# Reading an antibody interface with a putative quinol monooxygenase

The target, a putative quinol monooxygenase from Propionivibrio sp., possibly one domain of it: MYVVTVHFQVKPEHVADFQAAMLINARSSVEKEPGCRRFDVTVDEKDPAHFFLFEVYDDEAAFQKHMTMDHFATVNRVIEPFILDKRFAMFHMVS

The starting antibody Fv: VH: EVQLQQSGPELVQPGASVKISCKTSGYTFTDYLIHWVKQSHGKSLEWIGGIDPGDDYTSYKQSFKDKATLTVDKSSSTAYMELNSLTSEDSAVYYCATNMLLYWGQGTLVTVSA VL: DILLTQSPAILSVSPGERVSFSCRASQSVGIALHWFQQRINGSPRLLIEYVRKLESGIPSRFSGSGSGTDFTLTINSVESEDIADYYCQQNQGRPYTFGSGTKLEIK

Here is the predicted structure of the unmutated complex.
Amino acid sequence: MYVVTVHFQVKPEHVADFQAAMLINARSSVEKEPGCRRFDVTVDEKDPAHFFLFEVYDDEAAFQKHMTMDHFATVNRVIEPFILDKRFAMFHMVS
Amino acid sequence: EVQLQQSGPELVQPGASVKISCKTSGYTFTDYLIHWVKQSHGKSLEWIGGIDPGDDYTSYKQSFKDKATLTVDKSSSTAYMELNSLTSEDSAVYYCATNMLLYWGQGTLVTVSA
Amino acid sequence: DILLTQSPAILSVSPGERVSFSCRASQSVGIALHWFQQRINGSPRLLIEYVRKLESGIPSRFSGSGSGTDFTLTINSVESEDIADYYCQQNQGRPYTFGSGTKLEIK
């Protein structure tokens, strides 16, 4: 399986806005994409403005399809004013 | 229809300042960042910085922190970039863009006479 | 700052040929890599966001691929309207940066 992680540093005054937008994206990804197995939205226990996303796809092709979805495009444009930083990383699951 | 209309060309002397405007229409002004981009003749594009019109939060590329000042006027849905202490190296076309660089202004040519 | 290096600087091809534009990042940008077209006297135009998502109104002859540090923009059959400069751009980290550009010429 193919794993994608994302770290977001969010403006403190926009944490609720970011969370709401990202939860819509997470739900849409799992519901509309057969190849999206998991989409977890987590917040750092020590920094309420730091979010960590853990996404699991069947394979890289399933993630490539995710990147073409309308909900992917929508969330990234909506959150741009809310975020201070973002960092993507990709992994192959070994378990 | 989203539009970003920039102010006209500027011919200025070294040491002067210039203020470029970017008037927006066709969307809610506070929904997206306004980005500013420099393009020197025959060279690549260079991100200067961005401003959030909703809270005036700004970020700058380090090399522009003492050169550029980004502001907005919410009542007129207009963003501004002021460039100070101009030299010939500041001669370029300057663009504003919004919505993760989806919509661009037409560019403003700044020429600093040597 | 993340340096984006594009090669070659100039591509000269005949209409109908397949062409590829290379962009290499000095460090990983994940999937936060985007492609722009700029015609002579025009503003930059977003073609592809997040490596491979075509923007609305962009012809399907354009495609993107890659991840991490190595990315490619491809035109599978070049048309005369494709004469332009092409730039990659990253927004994983600030400052946002653009590649050096590749000029496409049609013979």
């Amino acid at each position: 399986m193919y794993v994608v992680t994302v770290h977001f540093q969010v403006k403190p005054e926009h944490v609720a806005d970011f969370q709401a937008a990202m939860l819509i994206n997470a739900r849409s990804s799992v519901e509309k994409e057969p190849g999206c197995r998991r989409f977890d939205v987590t917040v750092d226990e020590k920094d309420p403005a730091h979010f960590f996303l853990f996404e699991v796809y069947d394979d890289e092709a399933a993630f490539q399809k995710h990147m073409t979805m309308d909900h992917f495009a929508t969330v990234n444009r909506v959150i741009e004013p809310f975020i201070l930083d973002k960092r993507f990383a990709m992994f192959h699951m070994v378990s | 229809e989203v539009q970003l209309q920039q102010s006209g060309p500027e011919l200025v002397q070294p040491g002067a300042s210039v203020k470029i405007s970017c008037k927006t229409s066709g969307y809610t002004f506070t929904d997206y960042l306004i980005h500013w981009v420099k393009q020197s003749h025959g060279k690549s594009l260079e991100w200067i910085g961005g401003i959030d019109p909703g809270d005036d939060y700004t970020s700058y590329k380090q090399s522009f922190k003492d050169k550029a000042t980004l502001t907005v006027d919410k009542s007129s849905s207009t963003a501004y970039m002021e460039l100070n202490s101009l030299t010939s190296e500041d001669s370029a076309v300057y663009y504003c863009a919004t919505n993760m660089l989806l919509y661009w202004g037409q560019g403003t040519l700044v020429t600093v006479s040597a | 700052d993340i340096l984006l290096t594009q090669s070659p600087a100039i591509l000269s091809v005949s209409p109908g040929e397949r062409v590829s534009f290379s962009c290499r990042a000095s460090q990983s940008v994940g999937i936060a890599l985007h492609w722009f077209q700029q015609r002579i006297n025009g503003s930059p135009r977003l073609l592809i966001e997040y490596v491979r998502k075509l923007e609305s109104g962009i012809p399907s002859r354009f495609s993107g691929s890659g991840s991490g540090t190595d990315f490619t923009l491809t035109i599978n059959s070049v048309e005369s309207e494709d004469i332009a400069d092409y730039y990659c751009q990253q927004n994983q980290g600030r400052p946002y940066t653009f590649g050096s550009g590749t000029k496409l010429e049609i013979k």

The site spans target helices and a neighbouring strand. The heavy chain meets target K11, R77, E80 and P81. The light chain covers a hydrophobic patch formed by target F63, M67, F72, F88 and M90, and also reaches K86 and R77. Numbering runs sequentially along each chain.

All structures and binding changes here are computed, and none is measured in the lab. The baseline is the best design so far, initially the starting antibody.

## Mutant 1

Does predicted binding survive heavy-chain D52Y and light-chain Y96R intact?

No, it weakens. Heavy-chain D52 forms a salt bridge with target K11, which tyrosine cannot do, while light-chain Y96 only grazes target E80. The mutant has no reliable pose, so its contacts are unknown and neither substitution can be singled out.

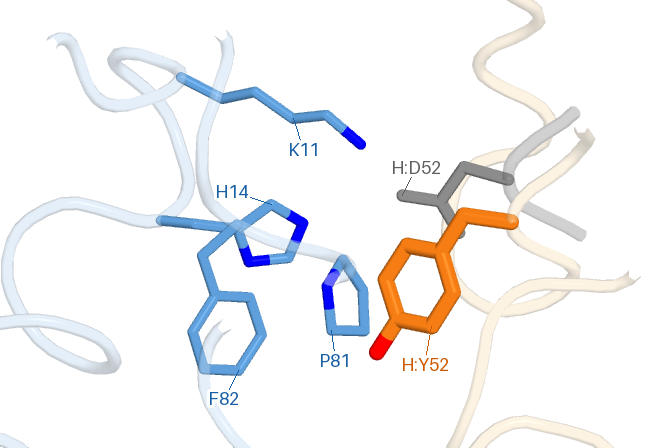
Heavy-chain D52Y near target K11, H14, P81 and F82, with the old side chain gray, the new one orange and target residues blue. These views use one predicted model apiece and draw its polar contacts as dashes; the text follows the consensus of the predictions, so the two can differ.

## Mutant 2

Are heavy-chain Y32F/L33F and light-chain Y96D predicted to strengthen or weaken binding?

To weaken it. In the baseline, heavy-chain Y32 rests against target R77, and L33 against target E80 and P81. A bulkier residue 33 might crowd E80, and a light-chain aspartate might repel it, but the pose is too uncertain to tell.

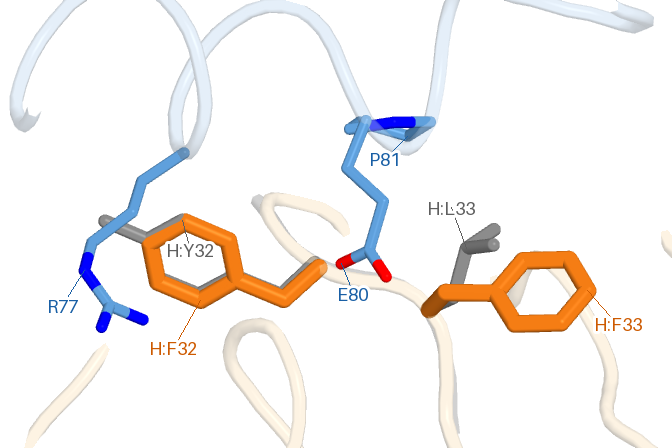
Heavy-chain Y32F/L33F beside target R77, E80 and P81.

## Mutant 3

How would you characterise the predicted effect of light-chain I31V/G93R/R94K?

Neutral: binding is about unaltered. The shorter V31 keeps target F63, M67 and F88 but no longer reaches F72 or M90. R93 brings positive charge near target R87, and K94 gives up a hydrogen bond to the target's L84 backbone. These apparent losses do not explain the even result, and the baseline stays.

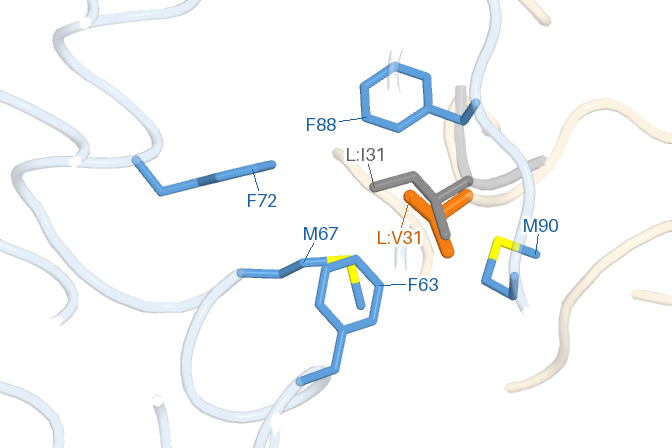
Light-chain I31V among target F63, M67, F72, F88 and M90.

## Mutant 4

If the baseline acquires heavy-chain L33S/D52Y and light-chain R52L, which way does predicted binding move?

Upward, and this becomes the baseline. Heavy-chain S33 replaces packing on target E80 and P81 with a hydrogen bond to E80. Heavy-chain Y52 trades the K11 salt bridge for contact with target P81 and F82, a nonpolar surface suited to a ring. Light-chain L52 loses a hydrogen bond to target Q64 but still lies against Q64 and M67. Elsewhere, heavy-chain D55 gains a hydrogen bond to target H14.

D52Y also appears in mutant 1, so its partners evidently matter. The small serine may make room for the ring, though no substitution is isolated.

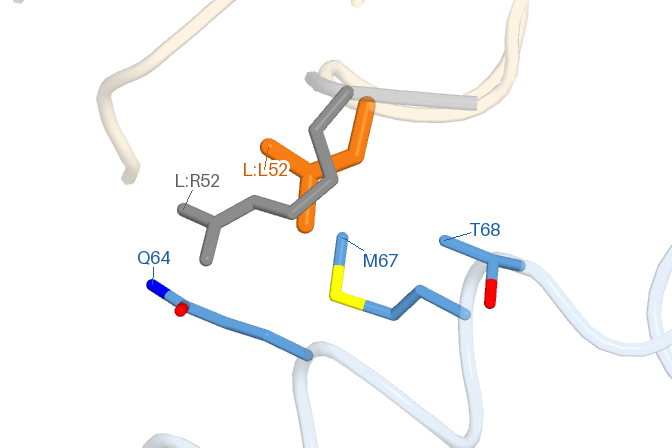
Light-chain R52L beside target Q64, M67 and T68.

## Mutant 5

So if I introduce heavy-chain Y32K, does predicted binding go down?

No, it goes up, and K32 is carried forward. In this baseline Y32 no longer touches the target consistently, and neither does the lysine. The gain belongs to this one substitution, but the contacts do not explain it.

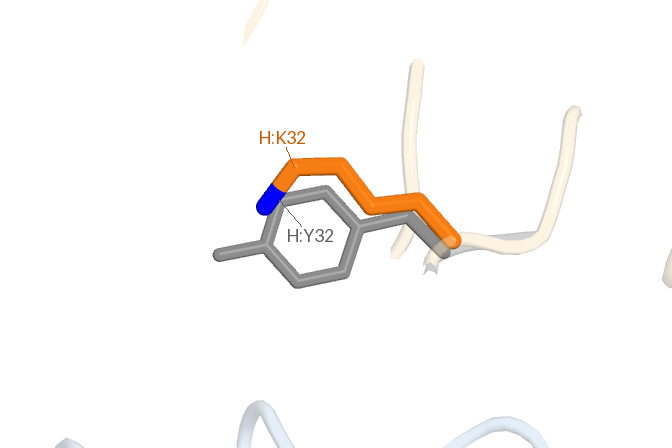
Heavy-chain Y32K, with no target residue close enough to draw.

## Mutant 6

Does modelled binding survive heavy-chain S33W/Y52R/L102V intact?

No, it weakens sharply, and no dependable pose emerges. Tryptophan puts bulk where S33 bonds to target E80. Arginine replaces the ring on target P81 and F82 with a positive charge near K11, and valine shortens a side chain resting on target R77. Any of these could contribute.

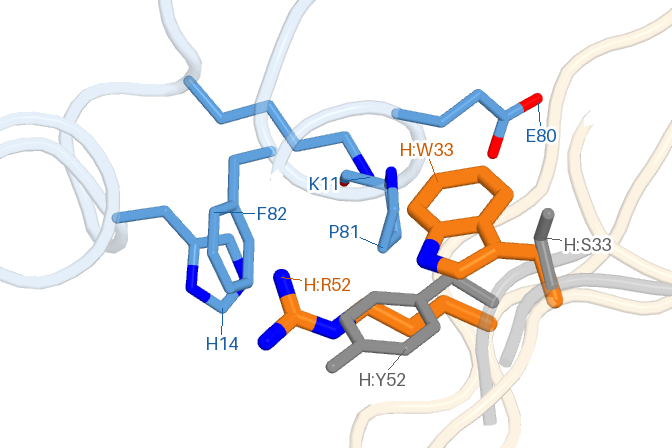
Heavy-chain S33W/Y52R overlaid on the baseline pose, with target K11, H14, E80, P81 and F82.

## Mutant 7

Is light-chain A32D predicted to strengthen or weaken binding?

To weaken it, so alanine stays. A32 only brushes target K86 and F88, whereas D32 forms a salt bridge with K86. However, light-chain Y50 loses its hydrogen bond to K86 and its contact with F88, and heavy-chain L102 leaves target R77. The new charge pair seems to cost more in displaced contacts than it supplies.

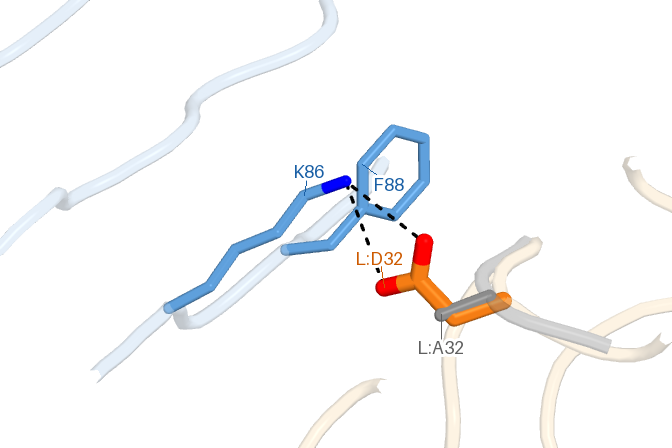
Light-chain A32D next to target K86 and F88.

## Mutant 8

What is the predicted effect of heavy-chain Y52D with light-chain E55L?

Strongly unfavourable: binding suffers badly, and the pose is unresolved. The pair removes the ring on target P81 and F82 and one salt bridge to target R77. The starting antibody docks with heavy-chain D52, which casts suspicion on E55L, although the surrounding residues have since changed.

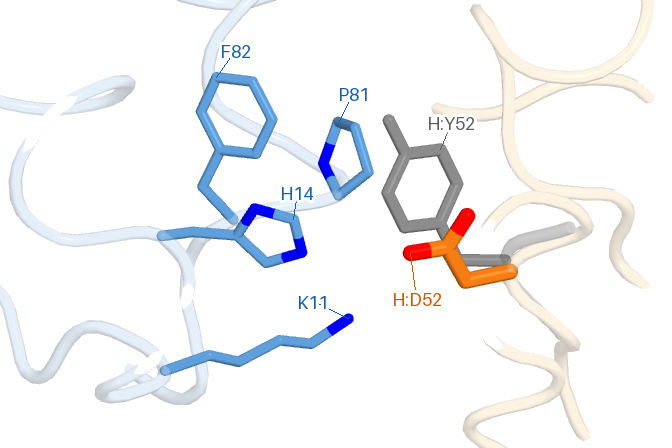
Heavy-chain Y52D overlaid on the baseline pose, with target K11, H14, P81 and F82.

## Mutant 9

Suppose the baseline acquires heavy-chain S33G and light-chain G30S/N91L. Where does predicted binding go?

Steeply downward, with no trustworthy pose. Glycine lacks the hydroxyl that bonds to target E80, and leucine lacks the amide with which light-chain N91 bonds to target K86. Light-chain G30 makes only glancing contact with target F88. Losing two polar anchors is a plausible cause.

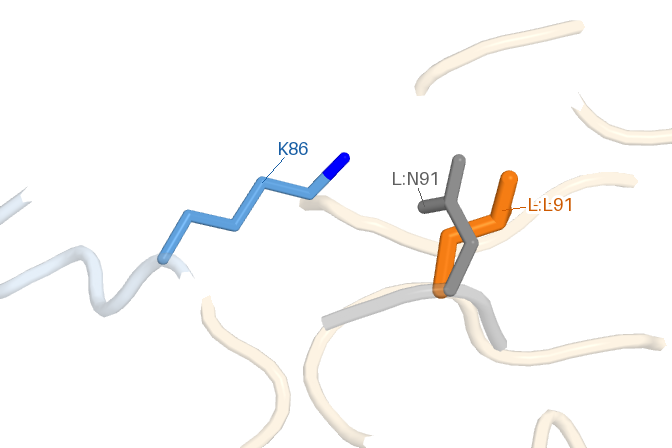
Light-chain N91L overlaid on the baseline pose, with target K86.

## Mutant 10

If I introduce light-chain G30K/N91E/R94Q, does predicted binding drop?

Yes, a long way. In the baseline, R94 hydrogen-bonds to the target backbone at I83 and L84, and N91 holds target K86. Glutamate could in principle pair with that lysine, but no convincing pose forms. Its extra length and charge may fit poorly, or either accompanying substitution may be responsible.

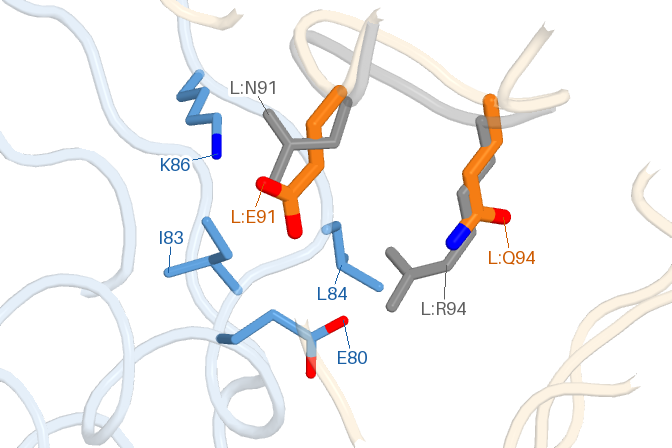
Light-chain N91E/R94Q overlaid on the baseline pose, with target E80, I83, L84 and K86.

## Mutant 11

Does predicted binding come through light-chain L52R/N91D intact?

No, it weakens greatly, and the pose is again uncertain. Arginine at 52 already sits against target Q64 and M67 in the starting antibody, so N91D is the likelier cause. Aspartate is almost the size of asparagine, suggesting that the spot beside target K86 prefers a neutral amide. However, N91 is never changed alone.

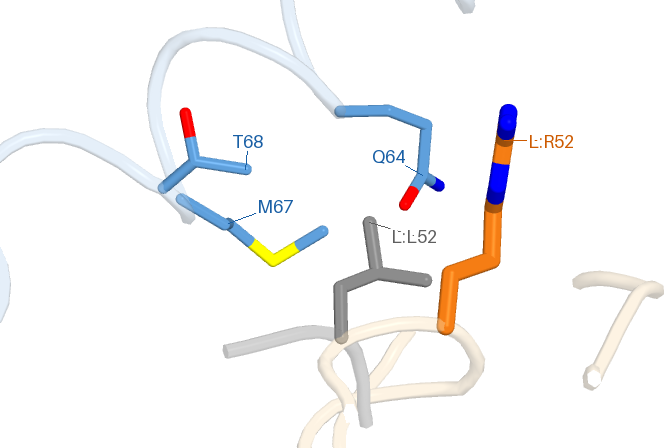
Light-chain L52R near target Q64, M67 and T68.

## Mutant 12

Is the light-chain K53R/R94I mutant predicted to strengthen or weaken binding?

To strengthen it, making this the baseline. Like the lysine, R53 hydrogen-bonds to the target's T68 backbone, lies against T68 and A73, and pairs with D70, though it also approaches the like-charged R77. I94 gives up the bonds to target I83 and L84 and makes no lasting contact.

Heavy-chain M100 gains packing on target E80, while light-chain Y96 loses a hydrogen bond to E80, and N91 its backbone bond to K86. Arginine's broader charged group may suit D70, but the contacts do not clearly explain the gain or assign it to either substitution.

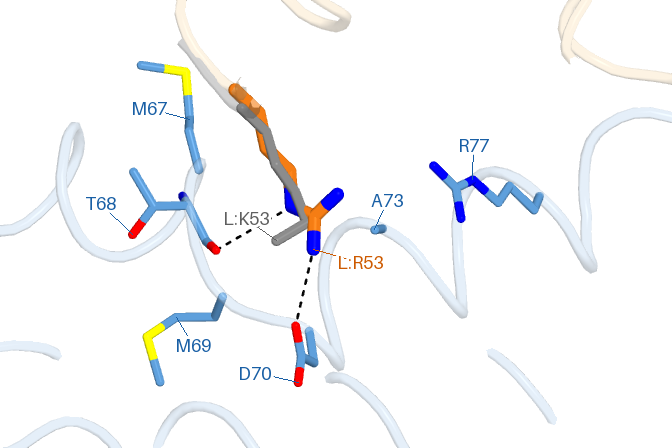
Light-chain K53R with target M67, T68, M69, D70, A73 and R77.

## Mutant 13

How would you describe the computed effect of heavy-chain Y52G/Y57S?

Unfavourable: binding suffers. G52 leaves target P81 and F82, and S57 only skims target K11, E13 and H14, where the tyrosine lay against K11 and L84. Heavy-chain D55 also loses its salt bridge to K11. A few contacts appear elsewhere, but apparently too little to replace the two rings.

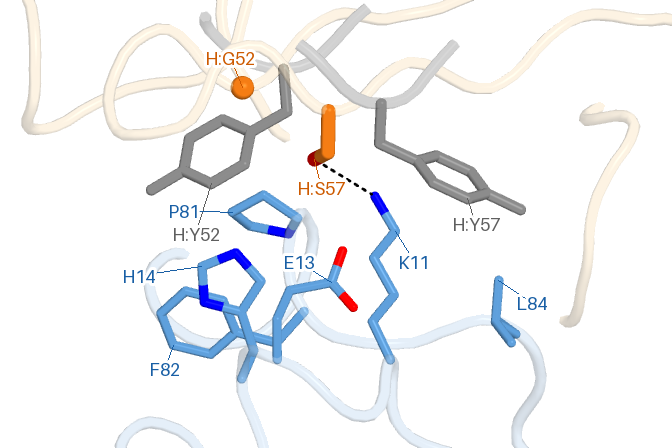
Heavy-chain Y52G/Y57S with target K11, E13, H14, P81, F82 and L84.

## Mutant 14

Were the baseline to acquire heavy-chain D31G and light-chain Y50L, which way would predicted binding move?

Far downward, leaving no credible pose. Heavy-chain D31 is barely in contact with target P81, whereas light-chain Y50 fits against target F72, N76 and F88 and hydrogen-bonds to K86. Leucine offers neither ring nor hydroxyl, so Y50L is the more probable cause.

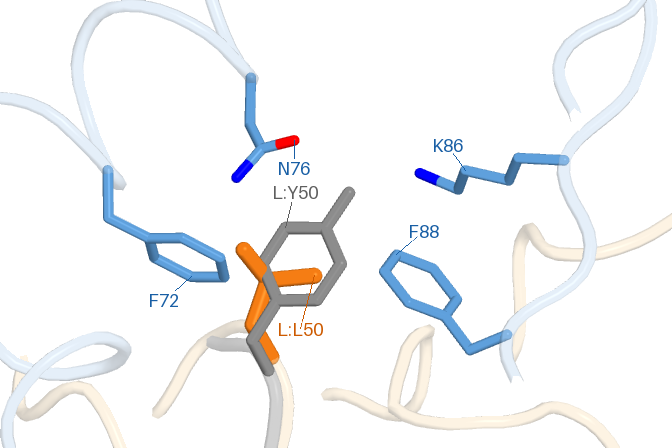
Light-chain Y50L overlaid on the baseline pose, with target F72, N76, K86 and F88.

## Mutant 15

So if I introduce light-chain L52F, does modelled binding go down?

Yes, it drops, and leucine stays. Phenylalanine touches the same target residues, Q64 and M67, but light-chain I31 loses its contact with M67. The larger, rigid ring may disturb the neighbouring packing.

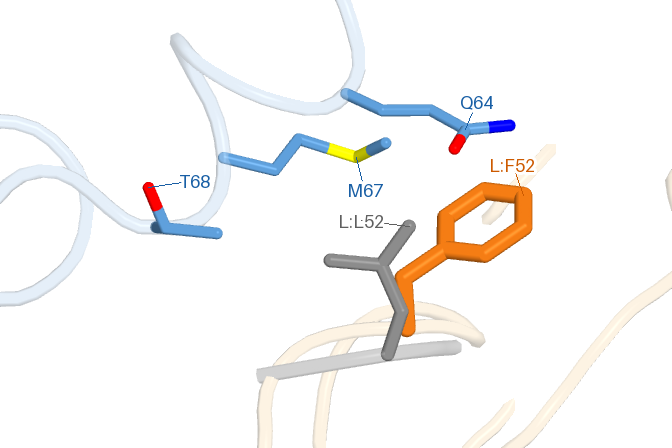
Light-chain L52F beside target Q64, M67 and T68.

## What this target wants

The best design is mutant 12, predicted to bind far better than the starting antibody, with a confidently modelled interface. It carries heavy-chain Y32K/L33S/D52Y and light-chain R52L/K53R/R94I.

Its sequence: VH: EVQLQQSGPELVQPGASVKISCKTSGYTFTDKSIHWVKQSHGKSLEWIGGIYPGDDYTSYKQSFKDKATLTVDKSSSTAYMELNSLTSEDSAVYYCATNMLLYWGQGTLVTVSA VL: DILLTQSPAILSVSPGERVSFSCRASQSVGIALHWFQQRINGSPRLLIEYVLRLESGIPSRFSGSGSGTDFTLTINSVESEDIADYYCQQNQGIPYTFGSGTKLEIK

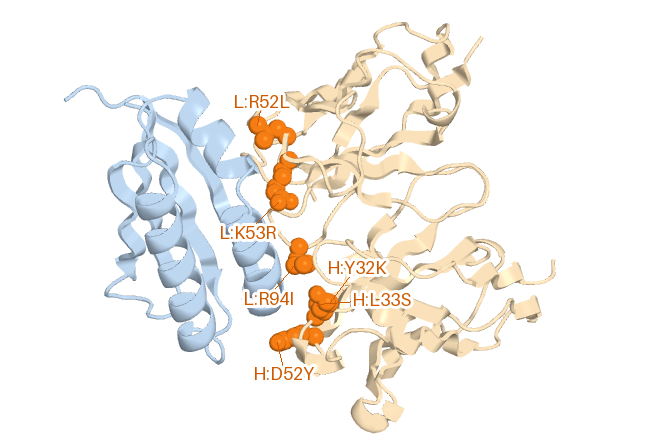
The final complex, with the target pale blue, the binder pale orange and side chains that differ from the start as orange spheres.

On the heavy chain, the predictions favour a small hydrogen-bonding residue at 33, joining H35 at target E80, and aromatic rings at 52 and 57 to cover target P81, F82, K11 and L84. D55 pairs with target K11, while M100 and L102 rest on target R77. Lysine is preferred to tyrosine at 32, for no visible reason.

On the light chain, they favour aliphatic side chains at 31 and 52 around target M67, tyrosine at 50 against target F72 and F88, and a neutral amide at 91 for target K86. E49 and E55 complement target R77, and R53 complements target D70. Position 94 can do without its hydrogen bonds. Most of these preferences are inferred from combined substitutions.

The predictions argue against large aromatics at heavy-chain 33 or light-chain 52, against stripping away the interface tyrosines, and against adding acids beside target K86, where even a new salt bridge comes with weaker modelled binding.